Mutations at the interface between a nanobody and the UPF0102 protein COZ34_00250

The target is COZ34_00250, a protein of the UPF0102 family. Its binding site here consists of a helix, an adjacent strand and the loops beside them, and the binder is a nanobody.

Target sequence: MLTPKQLRLNNFSLGSRGEREAKNHLLNLGYKILEINIRVNNSEIDLIALDTKFDEIVFIEVKTRNSRFFGNPSEAVTSKKLKSMNLVANNYLRLKGYNKDYRFDIIAIEYLKGDDRLENPQIQHFENISWP

Starting nanobody: QVQLVETGGGLVQAGGSLRLSCVASGGTSGIINMGWFRQAPGKERDFVAGINLDPESTYYQDSVKGRFTISRDNAKNTVYLQMNSLKPEDTAVYYCKALLRSSDSSRVLYTVWGRGTLVTVSS

Backbone model:
């Protein structure tokens, strides 16, 4: 069992590594990265990117885990988080003067237990997540 | 189910060239993108080059533009990385990655990694 300090340090490092992996994943697909860790009205979006294939602004939640103990990462998006993401998106689009279609994606980065170097994550990319 | 095997790494003098190959096998029909990544000693893995398969388009990290070329041979499920004008800074383990669209959901993409091939560029 990790100590409180190790848990805090682990979460910091794991989260920023996951966001780097998500960025590299998007660059490989030809996305243009517009924003990283941006705050709008006390809400935070992990990544904002342009999907150059469809000319869409994509607002991205990155979920990073160091274990498979937890459920499907896409199932962790709450109604409150969805409302927060929509508010950020509407404000961002207005501030930048973008007149483009937009969508929300989740990128789940999972490092397997026993990957001591945290270098070979399993990545799932959930495009255009639907709200009930 | 999909497996990726990289070949073509080795030792080369600065200014030289190498061609890496990545052969995909197994259930390859779902692959929509392949890419090359590299990890230098003590560094995090970084993007090098990517190729979307339909429609085909290519993308490069700025540090390799003009020197590296990604291409594919669709008939053999193979992607290449031609590396020219190599520098000692290009020394790394090079990994192939495939991105597949899930047959269960057209909105879910997942990755498969190769084992990597070592490229060493001596000065």
């Amino acid at each position: 069992m990790l100590t409180p300090k190790q848990l805090r340090l682990n979460n910091f490092s794991l989260g920023s590594r996951g966001e780097r992996e998500a960025k590299n994943h998007l660059l490989n697909l030809g996305y243009k990265i517009l924003e990283i860790n941006i705050r709008v009205n006390n809400s935070e979006i992990d990544l904002i990117a342009l999907d150059t294939k469809f000319d869409e602004i994509v607002f991205i939640e990155v979920k990073t885990r160091n274990s498979r103990f937890f459920g499907n990462p896409s199932e962790a998006v709450t109604s409150k988080k969805l409302k927060s993401m929509n508010l950020v998106a509407n404000n961002y689009l207005r501030l930048k003067g973008y007149n483009k279609d937009y969508r929300f994606d989740i990128i789940a980065i999972e490092y397997l237990k026993g990957d001591d170097r945290l270098e070979n994550p399993q990545i799932q990319h959930f495009e255009n997540i639907s709200w009930p | 189910q999909v497996q990726l095997v990289e070949t073509g790494g080795g030792l080369v003098q600065a200014g030289g060239s190498l061609r890496l190959s990545c052969v995909a096998s197994g259930g390859t029909s779902g692959i929509i993108n392949m890419g090359w990544f590299r990890q230098a000693p003590g560094k995090e893995r970084d993007f090098v080059a990517g190729i979307n398969l339909d429609p085909e388009s290519t993308y490069y990290q700025d540090s390799v533009k003009g020197r590296f070329t990604i291409s594919r041979d669709n008939a053999k499920n193979t992607v290449y990385l031609q590396m020219n004008s190599l520098k000692p800074e290009d020394t790394a383990v090079y990994y192939c990655k495939a991105l597949l669209r899930s047959s269960d959901s057209s909105r879910v993409l997942y990755t498969v990694w190769g084992r990597g091939t070592l490229v060493t560029v001596s000065s």

Residues are numbered sequentially along each chain, not by an antibody scheme. Every structure and outcome described here is a computed prediction, with no laboratory measurement behind it.

In the starting design, the binder's framework residues Phe37 and Phe47 lie against the target helix around Asn24 and Asn28. The binder's recognition loops CDR1 and CDR2 meet the end of that helix, while CDR3 runs along the target strand from Ile123 to Glu127. Each variant is made from, and compared with, the best design so far, called the working design.

The first variant changes leucine 99 to glutamine and serine 106 to glutamate, both in CDR3. Leu99 rests on target His25 and Leu29, and Ser106 grazes target Glu127. With these mutations in place, the binder is predicted to fall far short of the working design, and no reliable complex emerges. A lost hydrophobic contact or repulsion from Glu127 could be responsible.

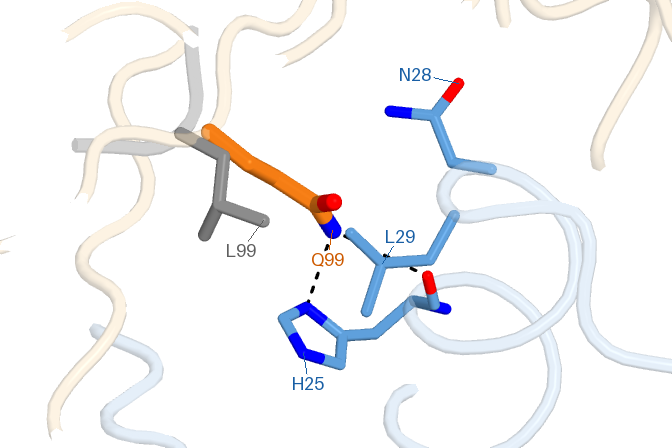
Leucine 99 to glutamine near target His25, Asn28 and Leu29, with the old side chain gray, the new one orange and target residues blue. Here and below, any dashes link polar atoms that lie close in one sampled model; the description keeps to bonds found in a majority of the models.

The next changes tyrosine 59 to valine in CDR2 and serine 106 to histidine. Tyr59 lies against target Leu29 and Gly30, while Ser106 is peripheral. In the prediction, the pair leaves the binder holding the target about as tightly, and it is not kept. Val59 touches only target Gly30, His106 has no lasting contact, and binder Arg45 now packs against target Asn120. The aromatic ring at position 59 seems dispensable.

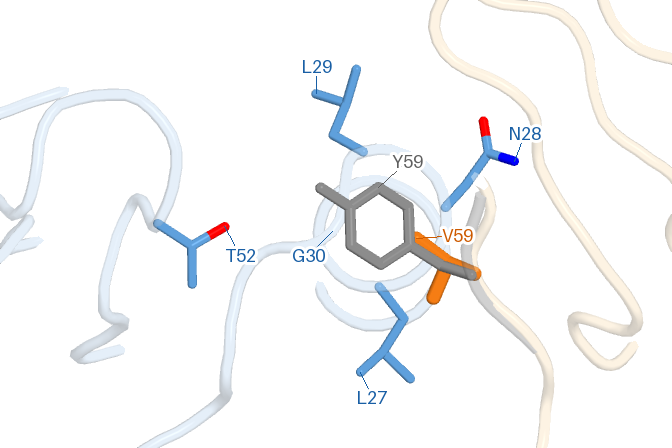
Tyrosine 59 to valine, near target Leu27, Leu29 and Gly30.

Glycine 30 to serine in the binder's CDR1 is then paired with tyrosine 59 to isoleucine. The glycine has no stable target contact, and the tyrosine touches target Leu29 and Gly30. The pair leaves the predicted hold tighter, and this becomes the working design. Ser30 stays out of contact, and Ile59 rests on target Gly30. Binder Trp113 gains packing with target Asn120, while binder Glu44 loses its salt bridge to target Arg17. These contacts do not clearly explain the gain or assign it to either mutation.

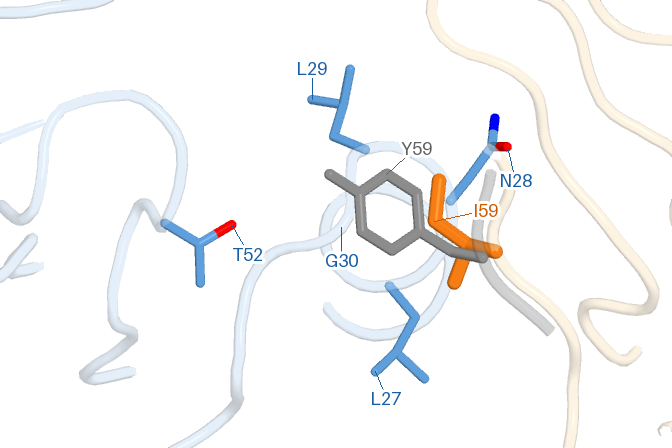
Tyrosine 59 to isoleucine, near target Leu27, Leu29 and Gly30.

The following variant changes isoleucine 32 to valine in CDR1 and threonine 111 to aspartate in CDR3. Ile32 has no persistent contact, whereas Thr111 packs against target Ile123 and hydrogen bonds to its backbone. The mutations are expected to improve binding, and both are carried forward. Val32 remains out of contact, and Asp111 keeps the threonine's interactions. Binder Leu109 loses packing with target His125, and binder Trp113 loses its contacts with target Asn120 and Pro121, so the contacts leave the improvement unexplained.

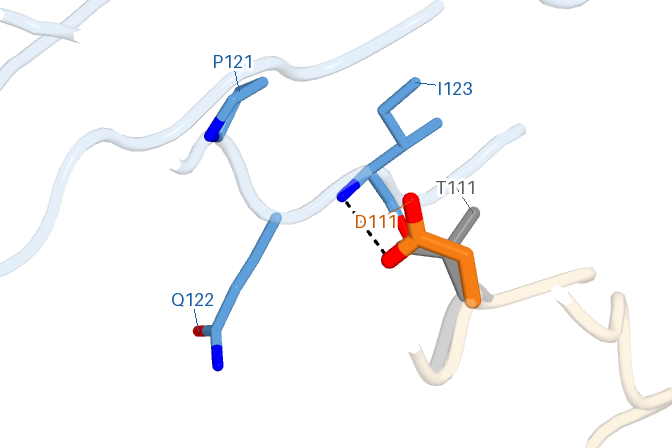
Threonine 111 to aspartate, beside target Pro121, Gln122 and Ile123.

Arginine 101 to lysine comes next, with serine 106 to tryptophan. In CDR3, Arg101 forms a salt bridge with target Glu127, which Ser106 only brushes. This binder appears, as modelled, to perform far below the working design and has no dependable placement. Lysine keeps the charge but may miss arginine's reach and bonding geometry, or the bulky tryptophan may disturb the loop.

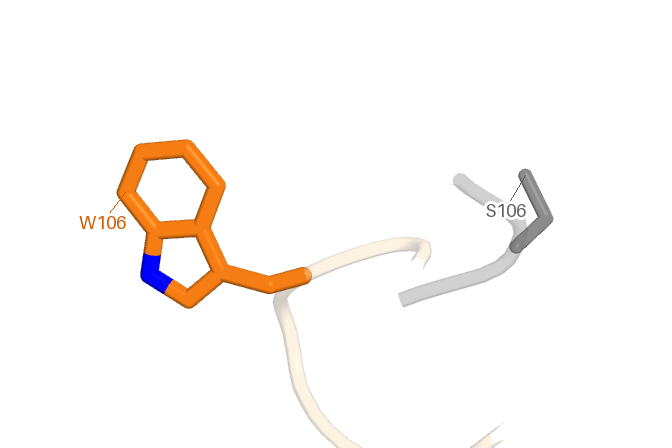
Serine 106 to tryptophan, overlaid on the earlier design's pose, with no target residue near enough to draw.

Another variant changes asparagine 52 to proline in CDR2 and arginine 107 to glutamine in CDR3. Asn52 hydrogen bonds to the backbone of target Leu29. Arg107 leans on target Glu127 and bonds to the backbone there and at Asn128. The computed result is probably a looser complex, and the variant is dropped. Gln107 keeps the backbone bonds without the packing, and Pro52 loses contact. Binder Asn33 loses a bond to target Asn28, although binder Lys97 now bonds to target His25 and binder Leu109 again packs against target His125. Weaker hydrogen bonding at the helix end may contribute.

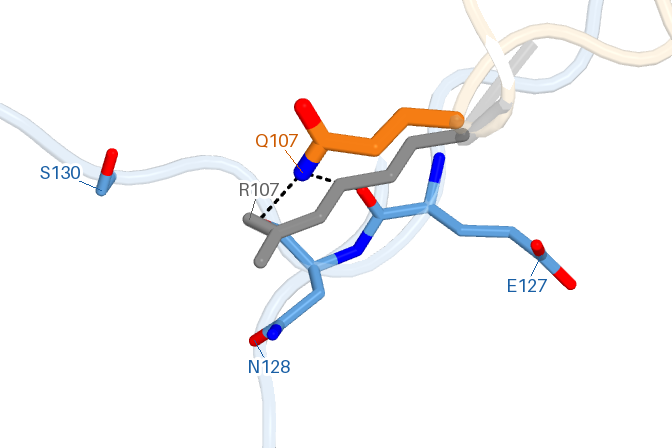
Arginine 107 to glutamine, beside target Glu127, Asn128 and Ser130.

Leucine 99 to methionine is combined with arginine 107 to serine. Leu99 covers target His25 and Leu29, and Arg107 lies along target Glu127 and Asn128. The combination leaves the modelled hold far looser, with no credible bound arrangement. Methionine is hydrophobic but may lack the shape that suits this patch, and serine may be too short to pack against Glu127.

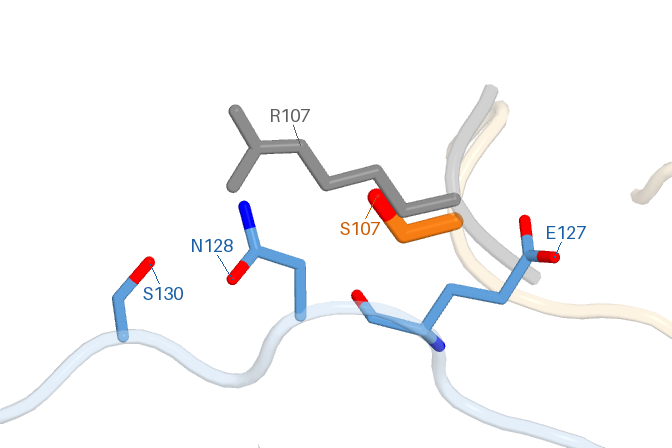
Arginine 107 to serine, overlaid on the earlier pose near target Glu127, Asn128 and Ser130.

The next pair is aspartate 54 to serine in CDR2 and aspartate 111 to asparagine. Asp54 skims target Lys53, and Asp111 pairs with target Ile123. Binding is expected to stay about the same, and the working design stands. Ser54 still skims Lys53, while Asn111 keeps the Ile123 contacts and adds a bond to the backbone of target Pro121. Binder Trp113 regains target Asn120 and Pro121, but binder Glu44 loses its salt bridge to target Arg20. Neither aspartate's charge seems essential.

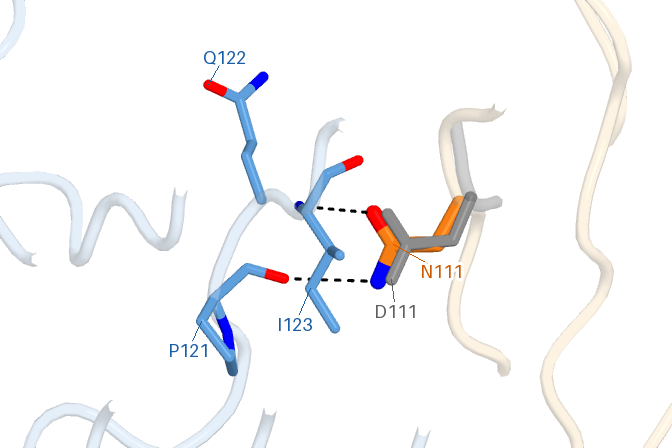
Aspartate 111 to asparagine, beside target Pro121, Gln122 and Ile123.

Asparagine 52 to tryptophan and arginine 101 to asparagine replace the partners of target Leu29 and Glu127, respectively. With both in place, the binder is predicted to trail the working design by a wide margin, and its position is uncertain. Asparagine cannot form the salt bridge, and tryptophan may crowd the helix end. Either could explain the loss.

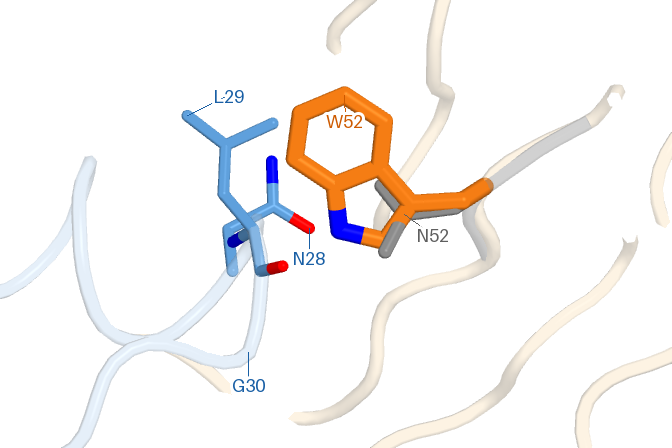
Asparagine 52 to tryptophan, overlaid on the earlier pose near target Asn28, Leu29 and Gly30.

Within CDR3, leucine 109 to tyrosine is tried with aspartate 111 to asparagine. The old residues pair backbone to backbone with target His125 and Ile123, respectively. The prediction has this variant binding far less tightly. Tyr109 packs against target His25 and His125, but its backbone bond moves to Ile123, which Asn111 now scarcely reaches. Binder Arg101 loses its salt bridge, and binder Phe47 leaves target Asn24. Since Asn111 is tolerated in an earlier pairing, the larger ring may be shifting the strands out of register, though it is not tested alone.

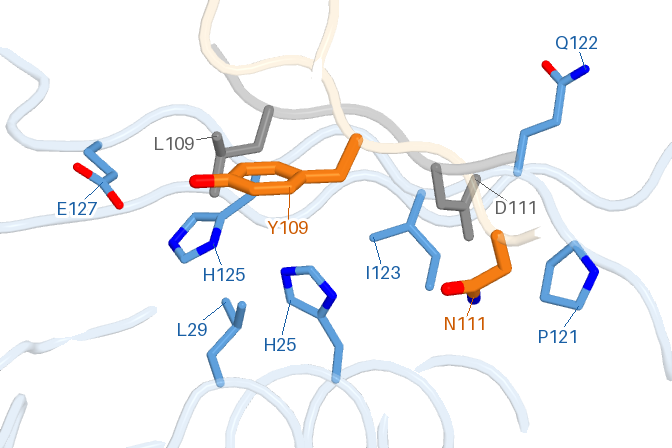
Leucine 109 to tyrosine and aspartate 111 to asparagine, near target His25, Ile123 and His125.

In CDR2, asparagine 52 to isoleucine accompanies isoleucine 59 to threonine. Asn52 bonds to the backbone of target Leu29, and Ile59 sits on target Gly30. These mutations leave the predicted grip looser. Ile52 packs against Leu29 without the hydrogen bond, while Thr59 keeps the Gly30 contact and bonds to the backbone of target Leu27. The new bond may not compensate for the lost one.

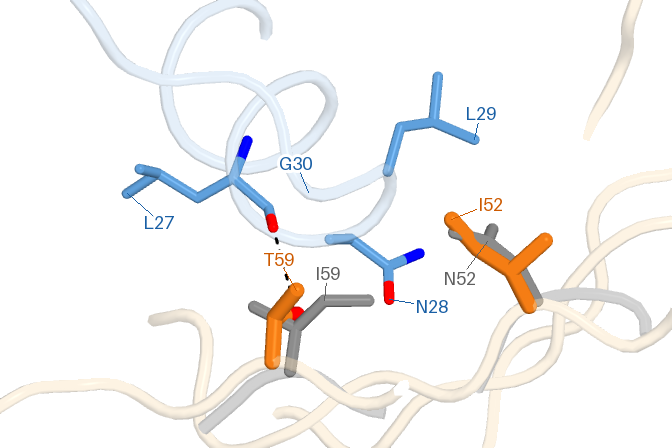
Isoleucine 59 to threonine and asparagine 52 to isoleucine, near target Leu27, Asn28, Leu29 and Gly30.

Asparagine 33 to valine in CDR1 is paired with a reversion, aspartate 111 to threonine. Asn33 bonds to the side chain and backbone of target Asn28 and touches target Leu29, while Asp111 holds target Ile123. The pair is expected to weaken binding greatly. Thr111 preserves the Ile123 contacts, but Val33 merely rests against Asn28. Binder Asn52 loses its bond to Leu29 and binder Glu44 its bridge to target Arg20, while binder Trp113 regains target Pro121. A disrupted polar network at the helix end is a plausible cause, although the reversion may contribute.

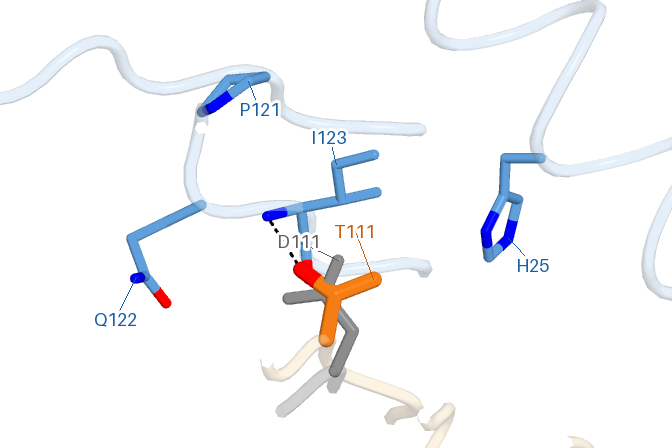
Aspartate 111 to threonine, near target His25, Pro121, Gln122 and Ile123.

The next variant carries aspartate 54 to valine and, in CDR3, tyrosine 110 to proline. Asp54 lightly contacts target Lys53, as Tyr110 does target Ile123 and Gln124. The binder appears far weaker than the working design in the prediction, which finds no reliable complex. Proline might distort the backbone between the strand-pairing positions 109 and 111, but an effect of valine cannot be excluded.

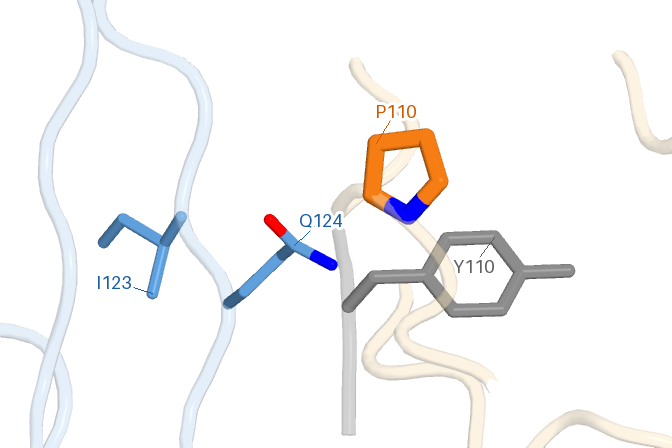
Tyrosine 110 to proline, overlaid on the earlier pose near target Ile123 and Gln124.

Lysine 97 to leucine, at the base of CDR3, joins serine 106 to histidine. Lys97 makes glancing contact with target His25, Asn28 and Ile123, and Ser106 with target Glu127. As computed, the variant probably binds far less tightly and cannot be placed with confidence. The earlier tolerance of His106, in a different background, hints that Lys97 matters more than its light contacts suggest.

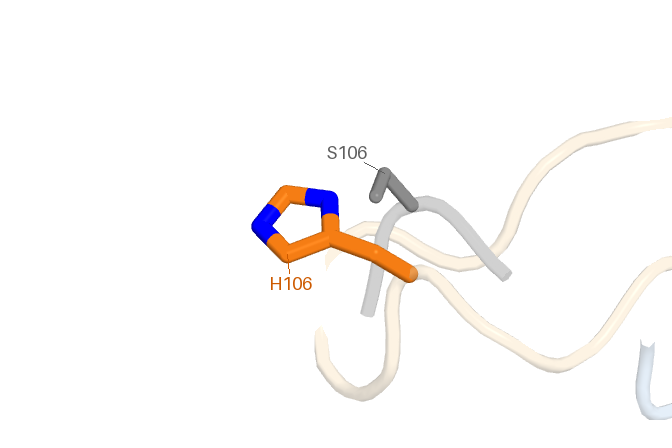
Serine 106 to histidine, overlaid on the earlier pose, with no target residue near enough to draw.

Lysine 97 to serine is then combined with leucine 109 to asparagine. Lys97 just reaches both helix and strand, and Leu109 pairs with the backbone of target His125. The mutations leave the modelled hold much looser, without a trustworthy pose. Asparagine could still make that backbone bond, so altered side-chain support for CDR3 at either position is a possible explanation.

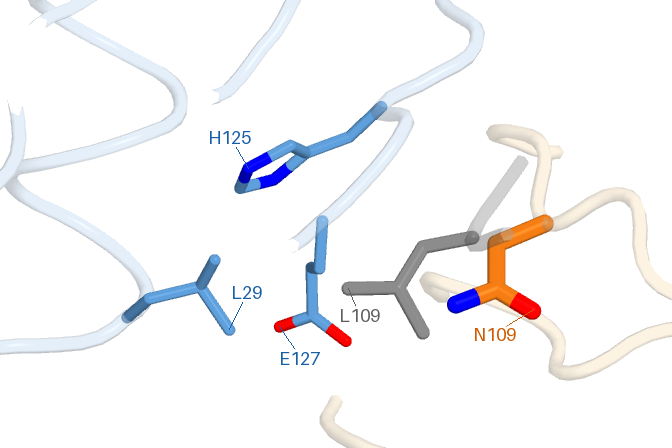
Leucine 109 to asparagine, overlaid on the earlier pose near target Leu29, His125 and Glu127.

Another pairing is asparagine 52 to tyrosine with tyrosine 110 to glycine. Asn52 bonds to target Leu29, and Tyr110 brushes target Ile123 and Gln124. These changes are expected to weaken binding sharply, and no clear binding mode results. Tyrosine may be unable to reproduce the asparagine's bond, while glycine may make the CDR3 strand too flexible.

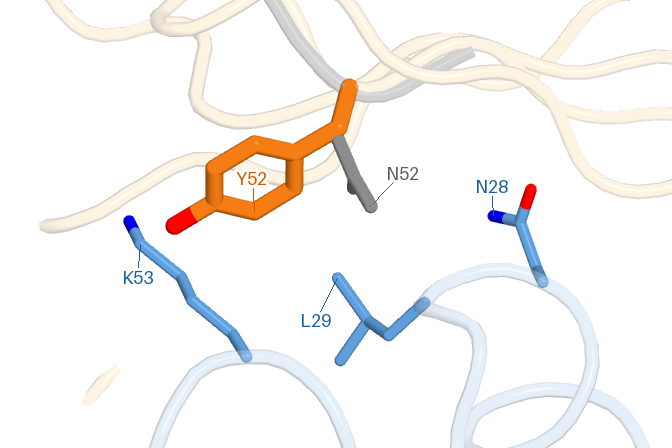
Asparagine 52 to tyrosine, overlaid on the earlier pose near target Asn28, Leu29 and Lys53.

Glycine 35 to leucine in CDR1 is tried with arginine 101 to tyrosine. Gly35 grazes target Asn28, and Arg101 bridges to target Glu127. With these in place, the binder is predicted to lag far behind the working design, and its placement is unresolved. Leucine may not fit the space glycine leaves, and tyrosine cannot supply the positive charge.

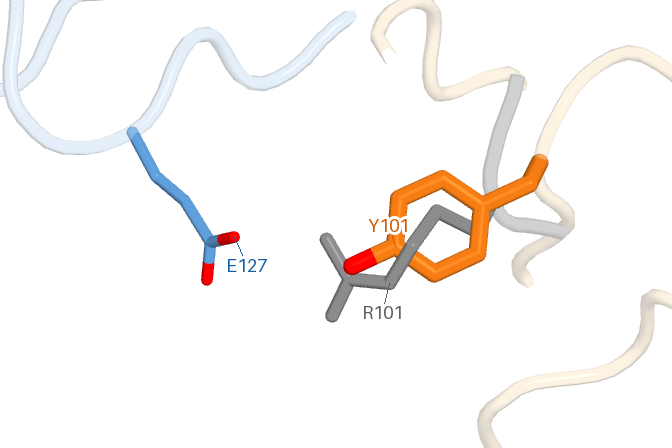
Arginine 101 to tyrosine, overlaid on the earlier pose near target Glu127.

Asparagine 33 to serine is paired with leucine 109 to histidine. Asn33 engages target Asn28 and Leu29, and Leu109 bonds to the backbone of target His125. The prediction points to much weaker binding, with no convincing complex. Serine may be too short to maintain the Asn28 bonds, and histidine may suit position 109 less well than an aliphatic side chain.

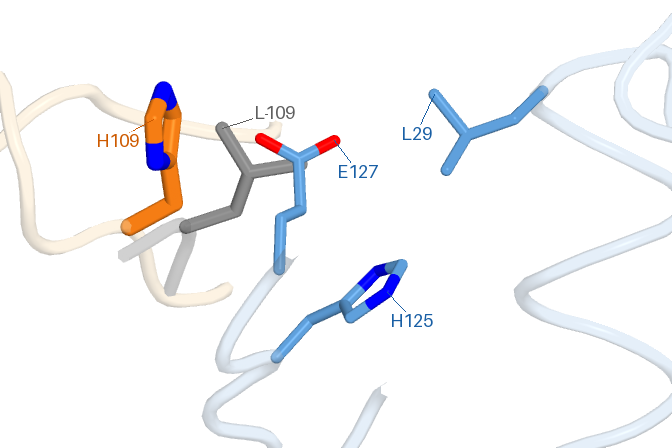
Leucine 109 to histidine, overlaid on the earlier pose near target Leu29, His125 and Glu127.

The best design overall carries glycine 30 to serine, isoleucine 32 to valine, tyrosine 59 to isoleucine and threonine 111 to aspartate. It is predicted to bind far better than the starting nanobody, with a confidently modelled interface.

Final sequence: QVQLVETGGGLVQAGGSLRLSCVASGGTSSIVNMGWFRQAPGKERDFVAGINLDPESTIYQDSVKGRFTISRDNAKNTVYLQMNSLKPEDTAVYYCKALLRSSDSSRVLYDVWGRGTLVTVSS

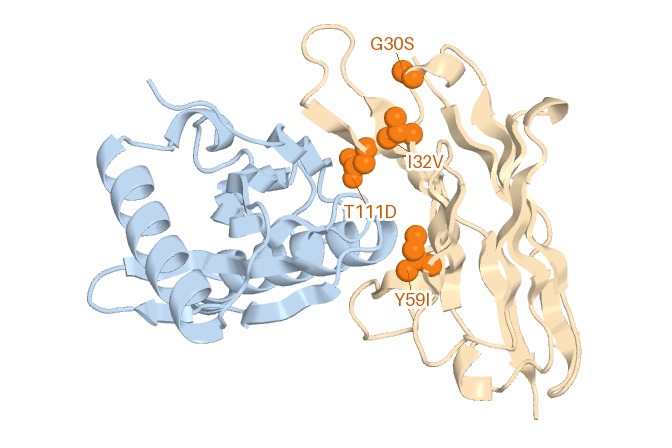
The final complex, with the target pale blue, the binder pale orange and side chains that differ from the start as orange spheres.

The predictions favor a binder that holds both the helix and the strand. On the helix, binder Phe37, Phe47 and Leu99 supply hydrophobic packing, while Asn33 and Asn52 offer compact amides to target Asn28 and the backbone of target Leu29. Binder Ile59 covers target Gly30, and binder Glu44 meets target Arg20. Along the strand, the backbones of binder positions 107, 109 and 111 pair with target Glu127, His125 and Ile123. The favored side chains are arginine at 107, leucine at 109 and aspartate, or possibly asparagine, at 111, with arginine at 101 for the salt bridge to Glu127.

Because the mutations come in pairs, these preferences remain inferences. Binder positions 54, 59, 106 and 111 each accept some change. The predictions disfavor variants that replace Asn33, Asn52, Lys97, Leu99, Arg101, Arg107 or Leu109, add bulk at Gly35, or put proline or glycine at position 110. The predicted gains come from modest changes that preserve both the polar network at the helix end and the register of the strands.